Designing a minibinder against a Wolbachia leucine-rich repeat protein

The target, a leucine-rich repeat domain-containing protein from Wolbachia (possibly just one domain): MRCQLKYLHSILTEGKVDFSEYVHNQALTISDINTKINVKELANFLQSKKDIKELNLINVEVDSKDIKELGKLTHLTSLTLRNNKLGFEGAGYIGQGNLPNLTLLEISNNHIGDIGFAFLIGSKRLPNLTLLNVENNNIVGVWRHHYGGDIALKNLT

The starting binder, 76 residues long: SDDDYGVKFNEDDEGVTIIIADRKEPDEDNPLLKVHVTKDKNGEYHVEVIDENYKSEKQKEEVQKLLKKLLKILED

Backbone model:
Amino acid sequence: MRCQLKYLHSILTEGKVDFSEYVHNQALTISDINTKINVKELANFLQSKKDIKELNLINVEVDSKDIKELGKLTHLTSLTLRNNKLGFEGAGYIGQGNLPNLTLLEISNNHIGDIGFAFLIGSKRLPNLTLLNVENNNIVGVWRHHYGGDIALKNLT
Amino acid sequence: SDDDYGVKFNEDDEGVTIIIADRKEPDEDNPLLKVHVTKDKNGEYHVEVIDENYKSEKQKEEVQKLLKKLLKILED
């Protein structure tokens, strides 16, 4: 709680975020802030800092429109969007994006549903993905189980 | 609601097949809707209906609205 207010007050009061303050060990992590992040500006920052290969946005109200901005970060190897507002649309944009180097995708608690899951497992645009966490997304899985569906991904939830 | 339906995507060299069925009792052989979506050289999408097995006009309306959302996502 208090750490969130510290980050929020010092960085966002001027309408500009210094994303470099969230970088540690080649990962950028923003968690539990109450102000909407300008994801377009974040994406531009990460495009200028390609040694940052991990992006973690946890409980910061990322939505499906924001995902379009993240889908151009071709150098990312790890993407965590836990506890956001993706919906099946956000999962769809991830599956249709350009994330060829992504090996880890963690999007638990994003309301992606069976439709969102279908977009992800049906995608040929995530060729290096080895771990997919979709916990707490209202995924029944009945469709795949009933038809003996083929999952291209190696590691799930 | 969109949560009532299951969806499957099958990509091929020419486009993508979208299969929409009842979420809880899906029937791939008799789907509510099966379409093949292709993109021409001008970037325009073409939708061919392969199969339809709607159980009501209300369901048809819901599936058609869902299809429009899915098509928008496929449009890059």

The site is largely helical. The binder's helix and first strand cover a hydrophobic patch around target F88, I115, A118 and F119, while both strands and a loop gather around target W143. All structures and binding effects here are computed predictions, not laboratory measurements. Each round mutates the baseline, the best binder so far, and is compared with it.

Q: What does E11->Y do in the binder's first strand?

A: It brings a predicted gain and enters the baseline. The glutamate only rests against target K124. Tyrosine keeps that contact, touches target G122 and hydrogen bonds to target Q96, so a long ring with a polar tip seems to suit this spot.

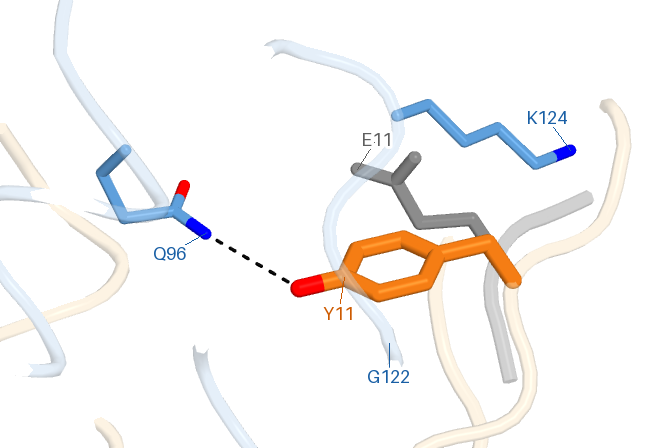
E11->Y near target Q96, G122 and K124, with the old side chain gray, the new one orange and target residues blue. These views use one predicted model apiece and draw its polar contacts as dashes; some don't hold up in repeat predictions, and the text doesn't count them.

Q: How does K8->Q/A21->G/P26->Y fare?

A: It ranks higher, and all three mutations are kept. Q8 and the loop's Y26 lie against target W143, as their predecessors do, while G21 in the second strand only grazes it. Binder D22 and R23 gain backbone hydrogen bonds to target W143 and V142. The main chain may be settling closer, though no single mutation can take the credit.

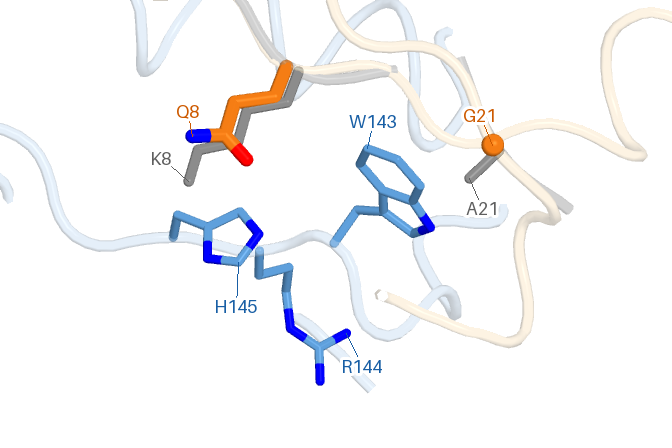
K8->Q and A21->G beside target W143, R144 and H145.

Q: What about Y11->V/Y26->R?

A: This is a poorer predicted binder. R26 still meets target W143 and hydrogen bonds to target H146, but valine cannot bond to target Q96 as Y11 does. That loss may outweigh the new contact.

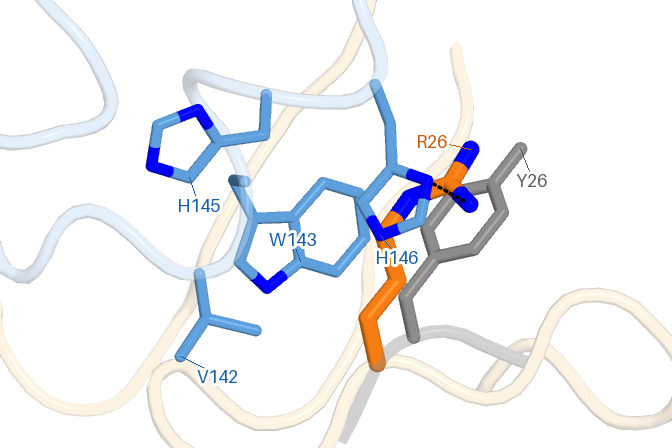
Y26->R with target V142, W143, H145 and H146.

Q: What follows from G6->F/I20->M/D76->Q?

A: A large predicted loss. F6 adds a ring against target W143, but binder Q8, I19 and D22 lose their contacts with it, and M20 finds no steady partner. At the C-terminus, Q76 gives up a salt bridge to target K68. The new ring may displace the strands, but the mutations are not tested separately.

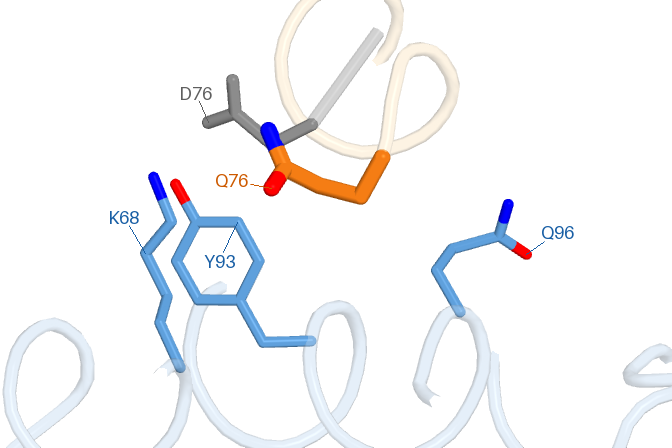
D76->Q near target K68, Y93 and Q96.

Q: Where does G21->M/E25->K/Y26->L rank?

A: Far lower. Neither M21 nor K25 holds a steady contact, and L26 shifts from target W143 to V142. Binder Q8, I19 and D22 again let go of W143. Perhaps methionine needs room that glycine leaves free.

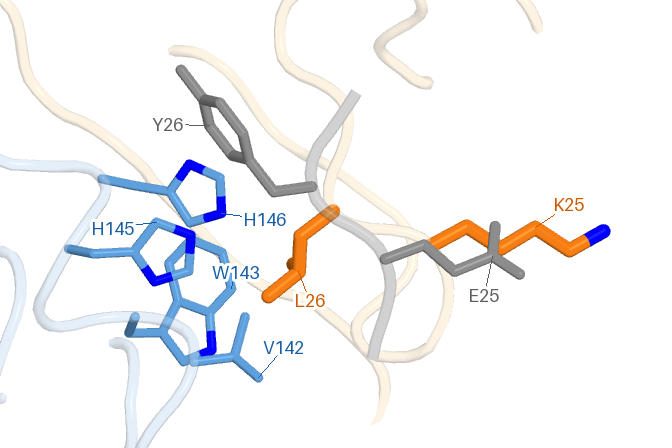
Y26->L and E25->K with target V142, W143, H145 and H146.

Q: What happens with R23->E in the binder's loop?

A: It is predicted to be damaging. Arginine forms a salt bridge with target D114 and a backbone hydrogen bond with target V142. Glutamate touches target V140 but loses both, and its negative charge near D114 is probably repelled.

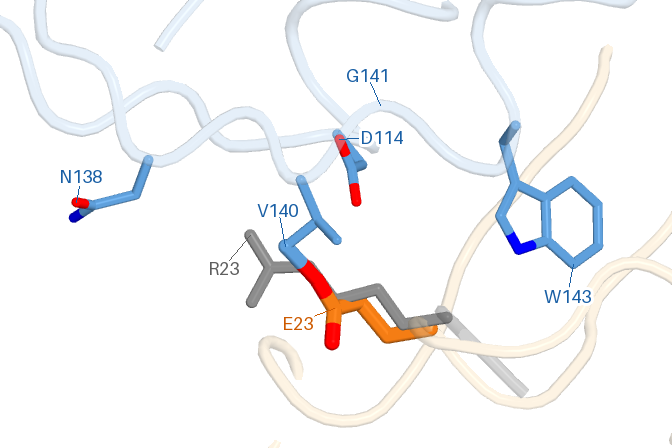
R23->E among target D114, N138, V140, G141 and W143.

Q: How does the binder respond to I19->Q/D22->E/I73->Y?

A: It ranks far lower, with no reliable bound arrangement from which to read new contacts. In the baseline, I19 and D22 engage target W143, and the helix's I73 nestles among target F88, E89, G92, Y93 and F119. Tyrosine might be too bulky there, but any of the mutations could be responsible.

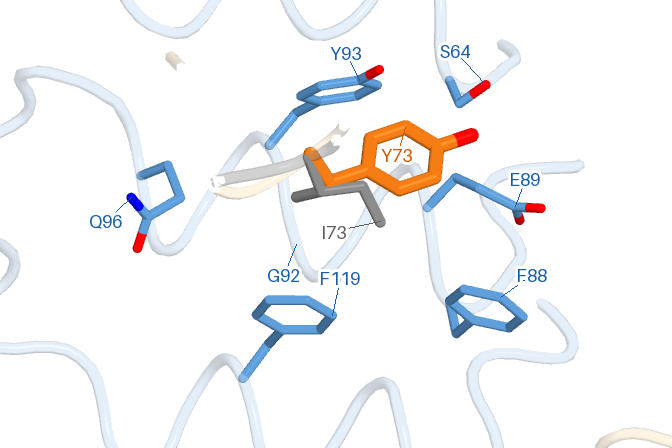
I73->Y, overlaid on the earlier design's pose, with target S64, F88, E89, G92, Y93, Q96 and F119.

Q: What does D3->H/Q8->N change?

A: It is predicted to be tolerated, ranking about level, and the baseline stays. Residue 3 only brushes the target either way. N8 keeps target W143 and reaches Y147 and the H146 backbone, while binder R23 loses its bond to target V142. These changes may cancel out.

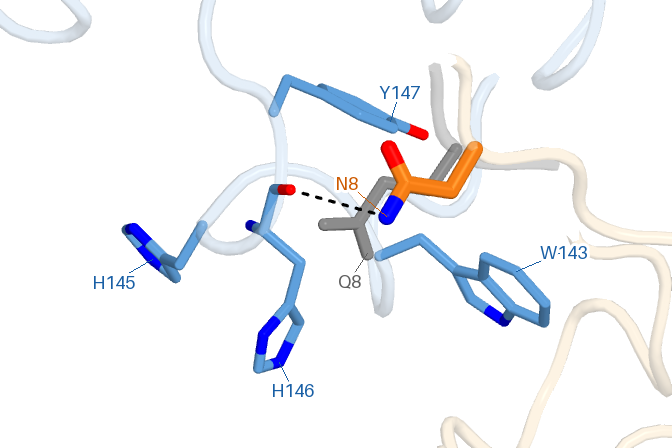
Q8->N beside target W143, H145, H146 and Y147.

Q: What comes of R23->M/E25->D?

A: A much poorer predicted binder. Methionine lies against target D114, V140 and V142 but has no charge for a salt bridge. Backbone hydrogen bonds from binder residues 22, 23 and 25 also disappear, suggesting that packing alone does not hold this loop in place.

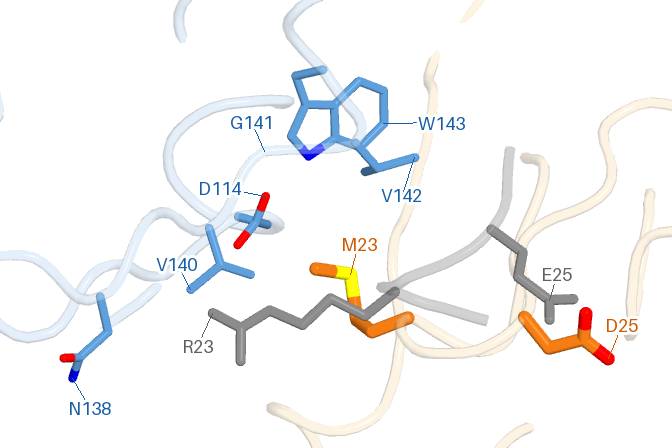
R23->M and E25->D near target D114, N138 and V140 through W143.

Q: And F9->Y/R23->L?

A: The predicted loss is large. Y9 covers target A118 and F119 just as phenylalanine does. L23 makes nonpolar contacts in place of arginine's polar ones, and binder I19 and D22 release target W143. The loop looks the likelier cause, though the added hydroxyl is not cleared.

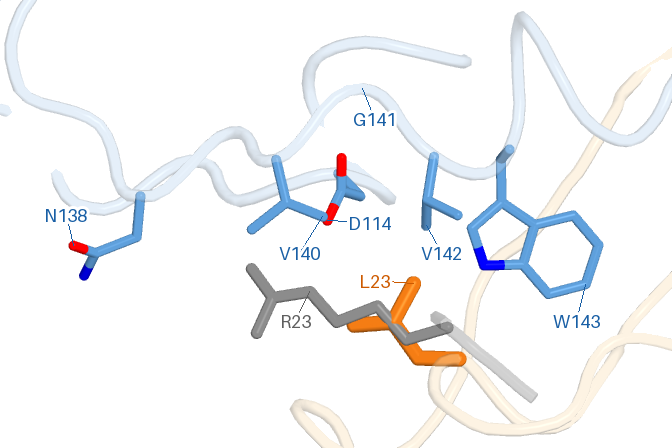
R23->L near target D114, N138 and V140 through W143.

Q: What is the effect of V7->L in the first strand?

A: It ranks lower. Leucine keeps valine's contact with target I115, adds A118 and makes a backbone hydrogen bond to target Y147. The contacts do not explain the drop, though valine generally favors strands more than leucine does.

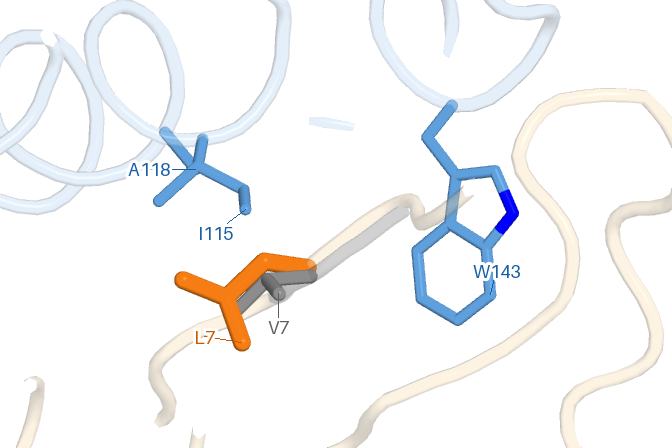
V7->L with target I115, A118 and W143.

Q: How does D2->R/D3->T do at the N-terminus?

A: It is predicted to be very damaging. T3 picks up target I115, but R2 loses the aspartate's contact with target F88. At the far end, binder D76 loses contacts with target K68 and Y93, hinting that the whole binder shifts.

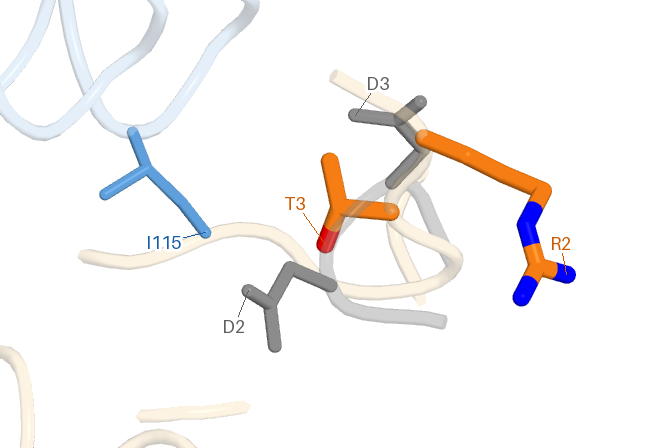
D2->R and D3->T near target I115, with the old binder overlaid on the new pose.

Q: What does L66->Y do in the helix?

A: It gives a large predicted loss, and the binder can no longer be placed with confidence. Leucine fits against target F88 and I115, where a rigid ring with a polar tip may be hard to accommodate.

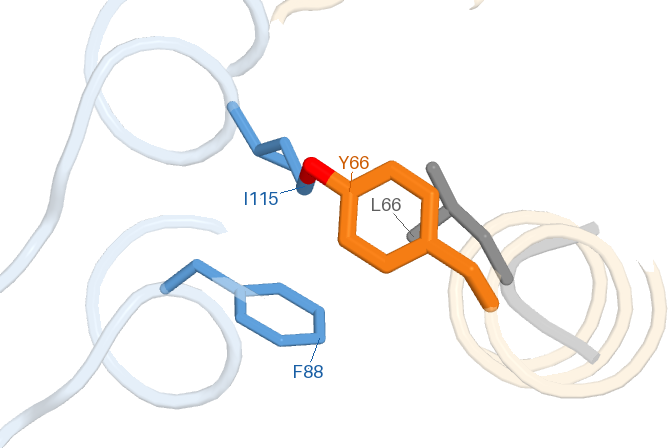
L66->Y beside target F88 and I115.

Q: How does D22->S/L66->M compare?

A: It ranks far lower. S22 preserves the hydrogen bond to target W143, which needs only its backbone. M66 keeps target I115 but loses F88. Leucine's branched shape may matter, although the serine could contribute too.

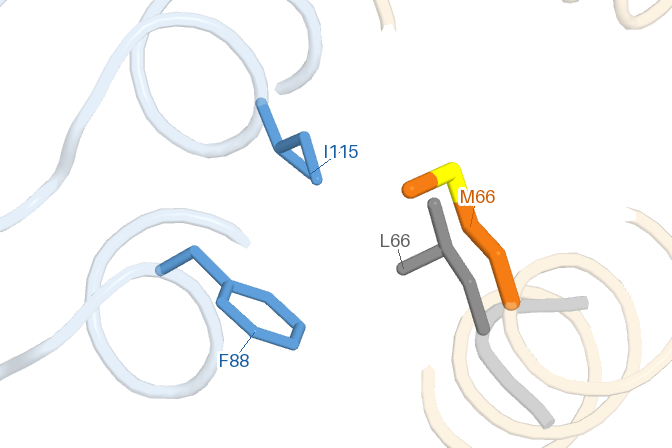
L66->M beside target F88 and I115.

Q: What results from K24->D/D76->S?

A: The pair is predicted to be advantageous and joins the baseline. Loop residue 24 only skims the target near V142, before and after. S76 stays against target Y93 but gives up its hydrogen bond there and the salt bridge to target K68. The contacts leave the gain unexplained, but that bridge appears dispensable.

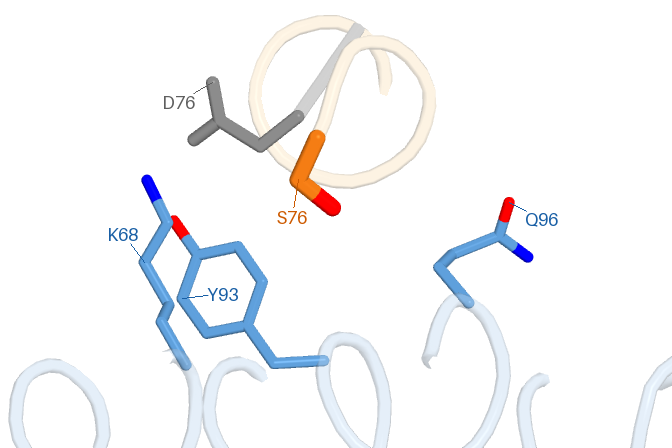
D76->S near target K68, Y93 and Q96.

Q: Where does Q8->M/Y26->F/L70->I land?

A: Far below the baseline in predicted binding. M8 hardly reaches target W143, F26 keeps W143 but loses H146, and I70 retains target F119. Binder Y11 loses target Q96, while I19 and D22 lose W143. Modest substitutions together seem to loosen both regions.

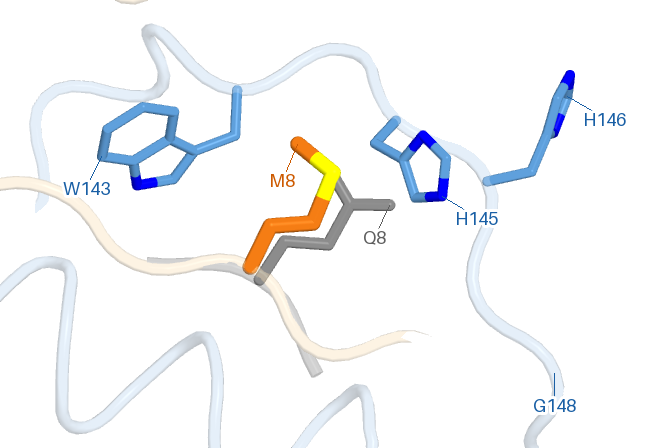
Q8->M with target W143, H145, H146 and G148.

Q: What does Y11->L do?

A: It makes a much poorer predicted binder. Leucine still leans on target K124 but cannot hydrogen bond to target Q96. This lone mutation agrees with the glutamate and valine variants in suggesting that tyrosine's reach and hydroxyl matter.

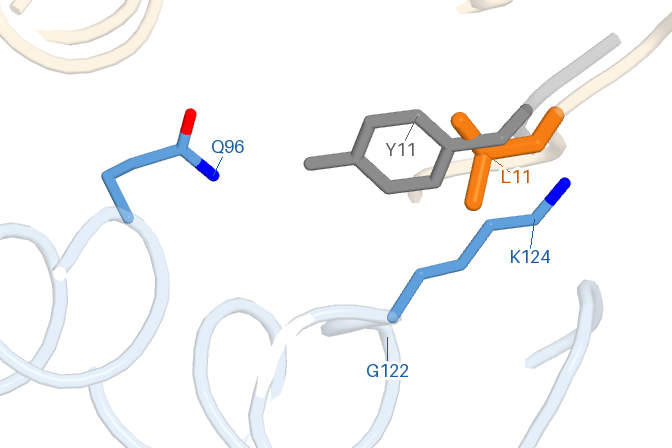
Y11->L among target Q96, G122 and K124.

Q: How does R23->T/E25->D/Y26->W turn out?

A: It ranks far lower. In this baseline, R23 lies along target V140 and G141 and bonds to the V142 backbone, whereas threonine merely grazes V142. D25 has no steady contact, and W26 hydrogen bonds to target H146 but leaves W143. Binder Y11, I19 and D22 lose contacts too, suggesting that the disturbance spreads beyond the loop.

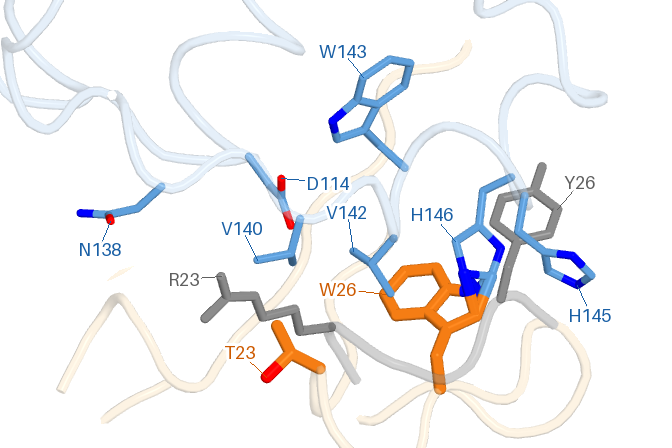
R23->T and Y26->W with target D114, N138, V140, V142, W143, H145 and H146.

Q: What about R23->A/Y26->M?

A: The outcome is a large predicted loss. Alanine scarcely reaches target D114 and G141, and M26 loses tyrosine's hold on target W143 and H146. The same contacts of binder Y11, I19 and D22 vanish, as if the loop helps to seat the strands.

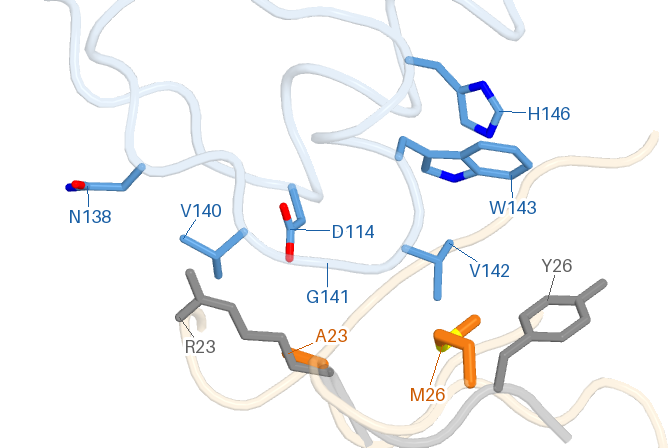
R23->A and Y26->M with target D114, N138, V140 through W143, and H146.

The best design overall carries K8->Q/E11->Y/A21->G/K24->D/P26->Y/D76->S. It ranks far higher than the start, and its interface is predicted with confidence.

Its sequence: SDDDYGVQFNYDDEGVTIIIGDRDEYDEDNPLLKVHVTKDKNGEYHVEVIDENYKSEKQKEEVQKLLKKLLKILES

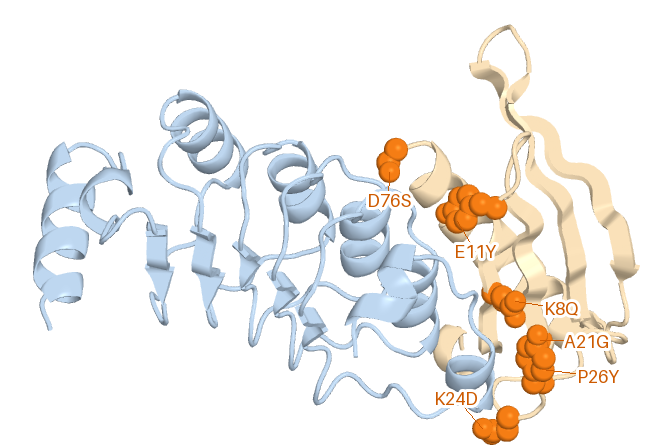
The final complex, with the target pale blue, the binder pale orange and side chains that differ from the start as orange spheres.

For this target, the predictions favor well-fitted nonpolar side chains on the hydrophobic patch: binder V7 and L66 on target I115, F9 on A118 and F119, and L70, I73 and L74 around F119. They disfavor leucine at binder position 7 and tyrosine at 66. At the patch's edge they favor tyrosine at 11, which spans target K124 and Q96 as aliphatic side chains do not.

Around target W143, they favor an amide at binder position 8, isoleucine at 19, glycine at 21, a backbone hydrogen bond from 22 and tyrosine at 26, though this evidence comes from combined mutations. At 23 they favor arginine and disfavor a negative charge. Every variant replacing it ranks lower, yet the final model features its packing and backbone bond rather than a salt bridge to target D114, so charge is probably only part of its role. Above all, the predictions disfavor changes that pull the strands off target W143, even when they add a contact elsewhere.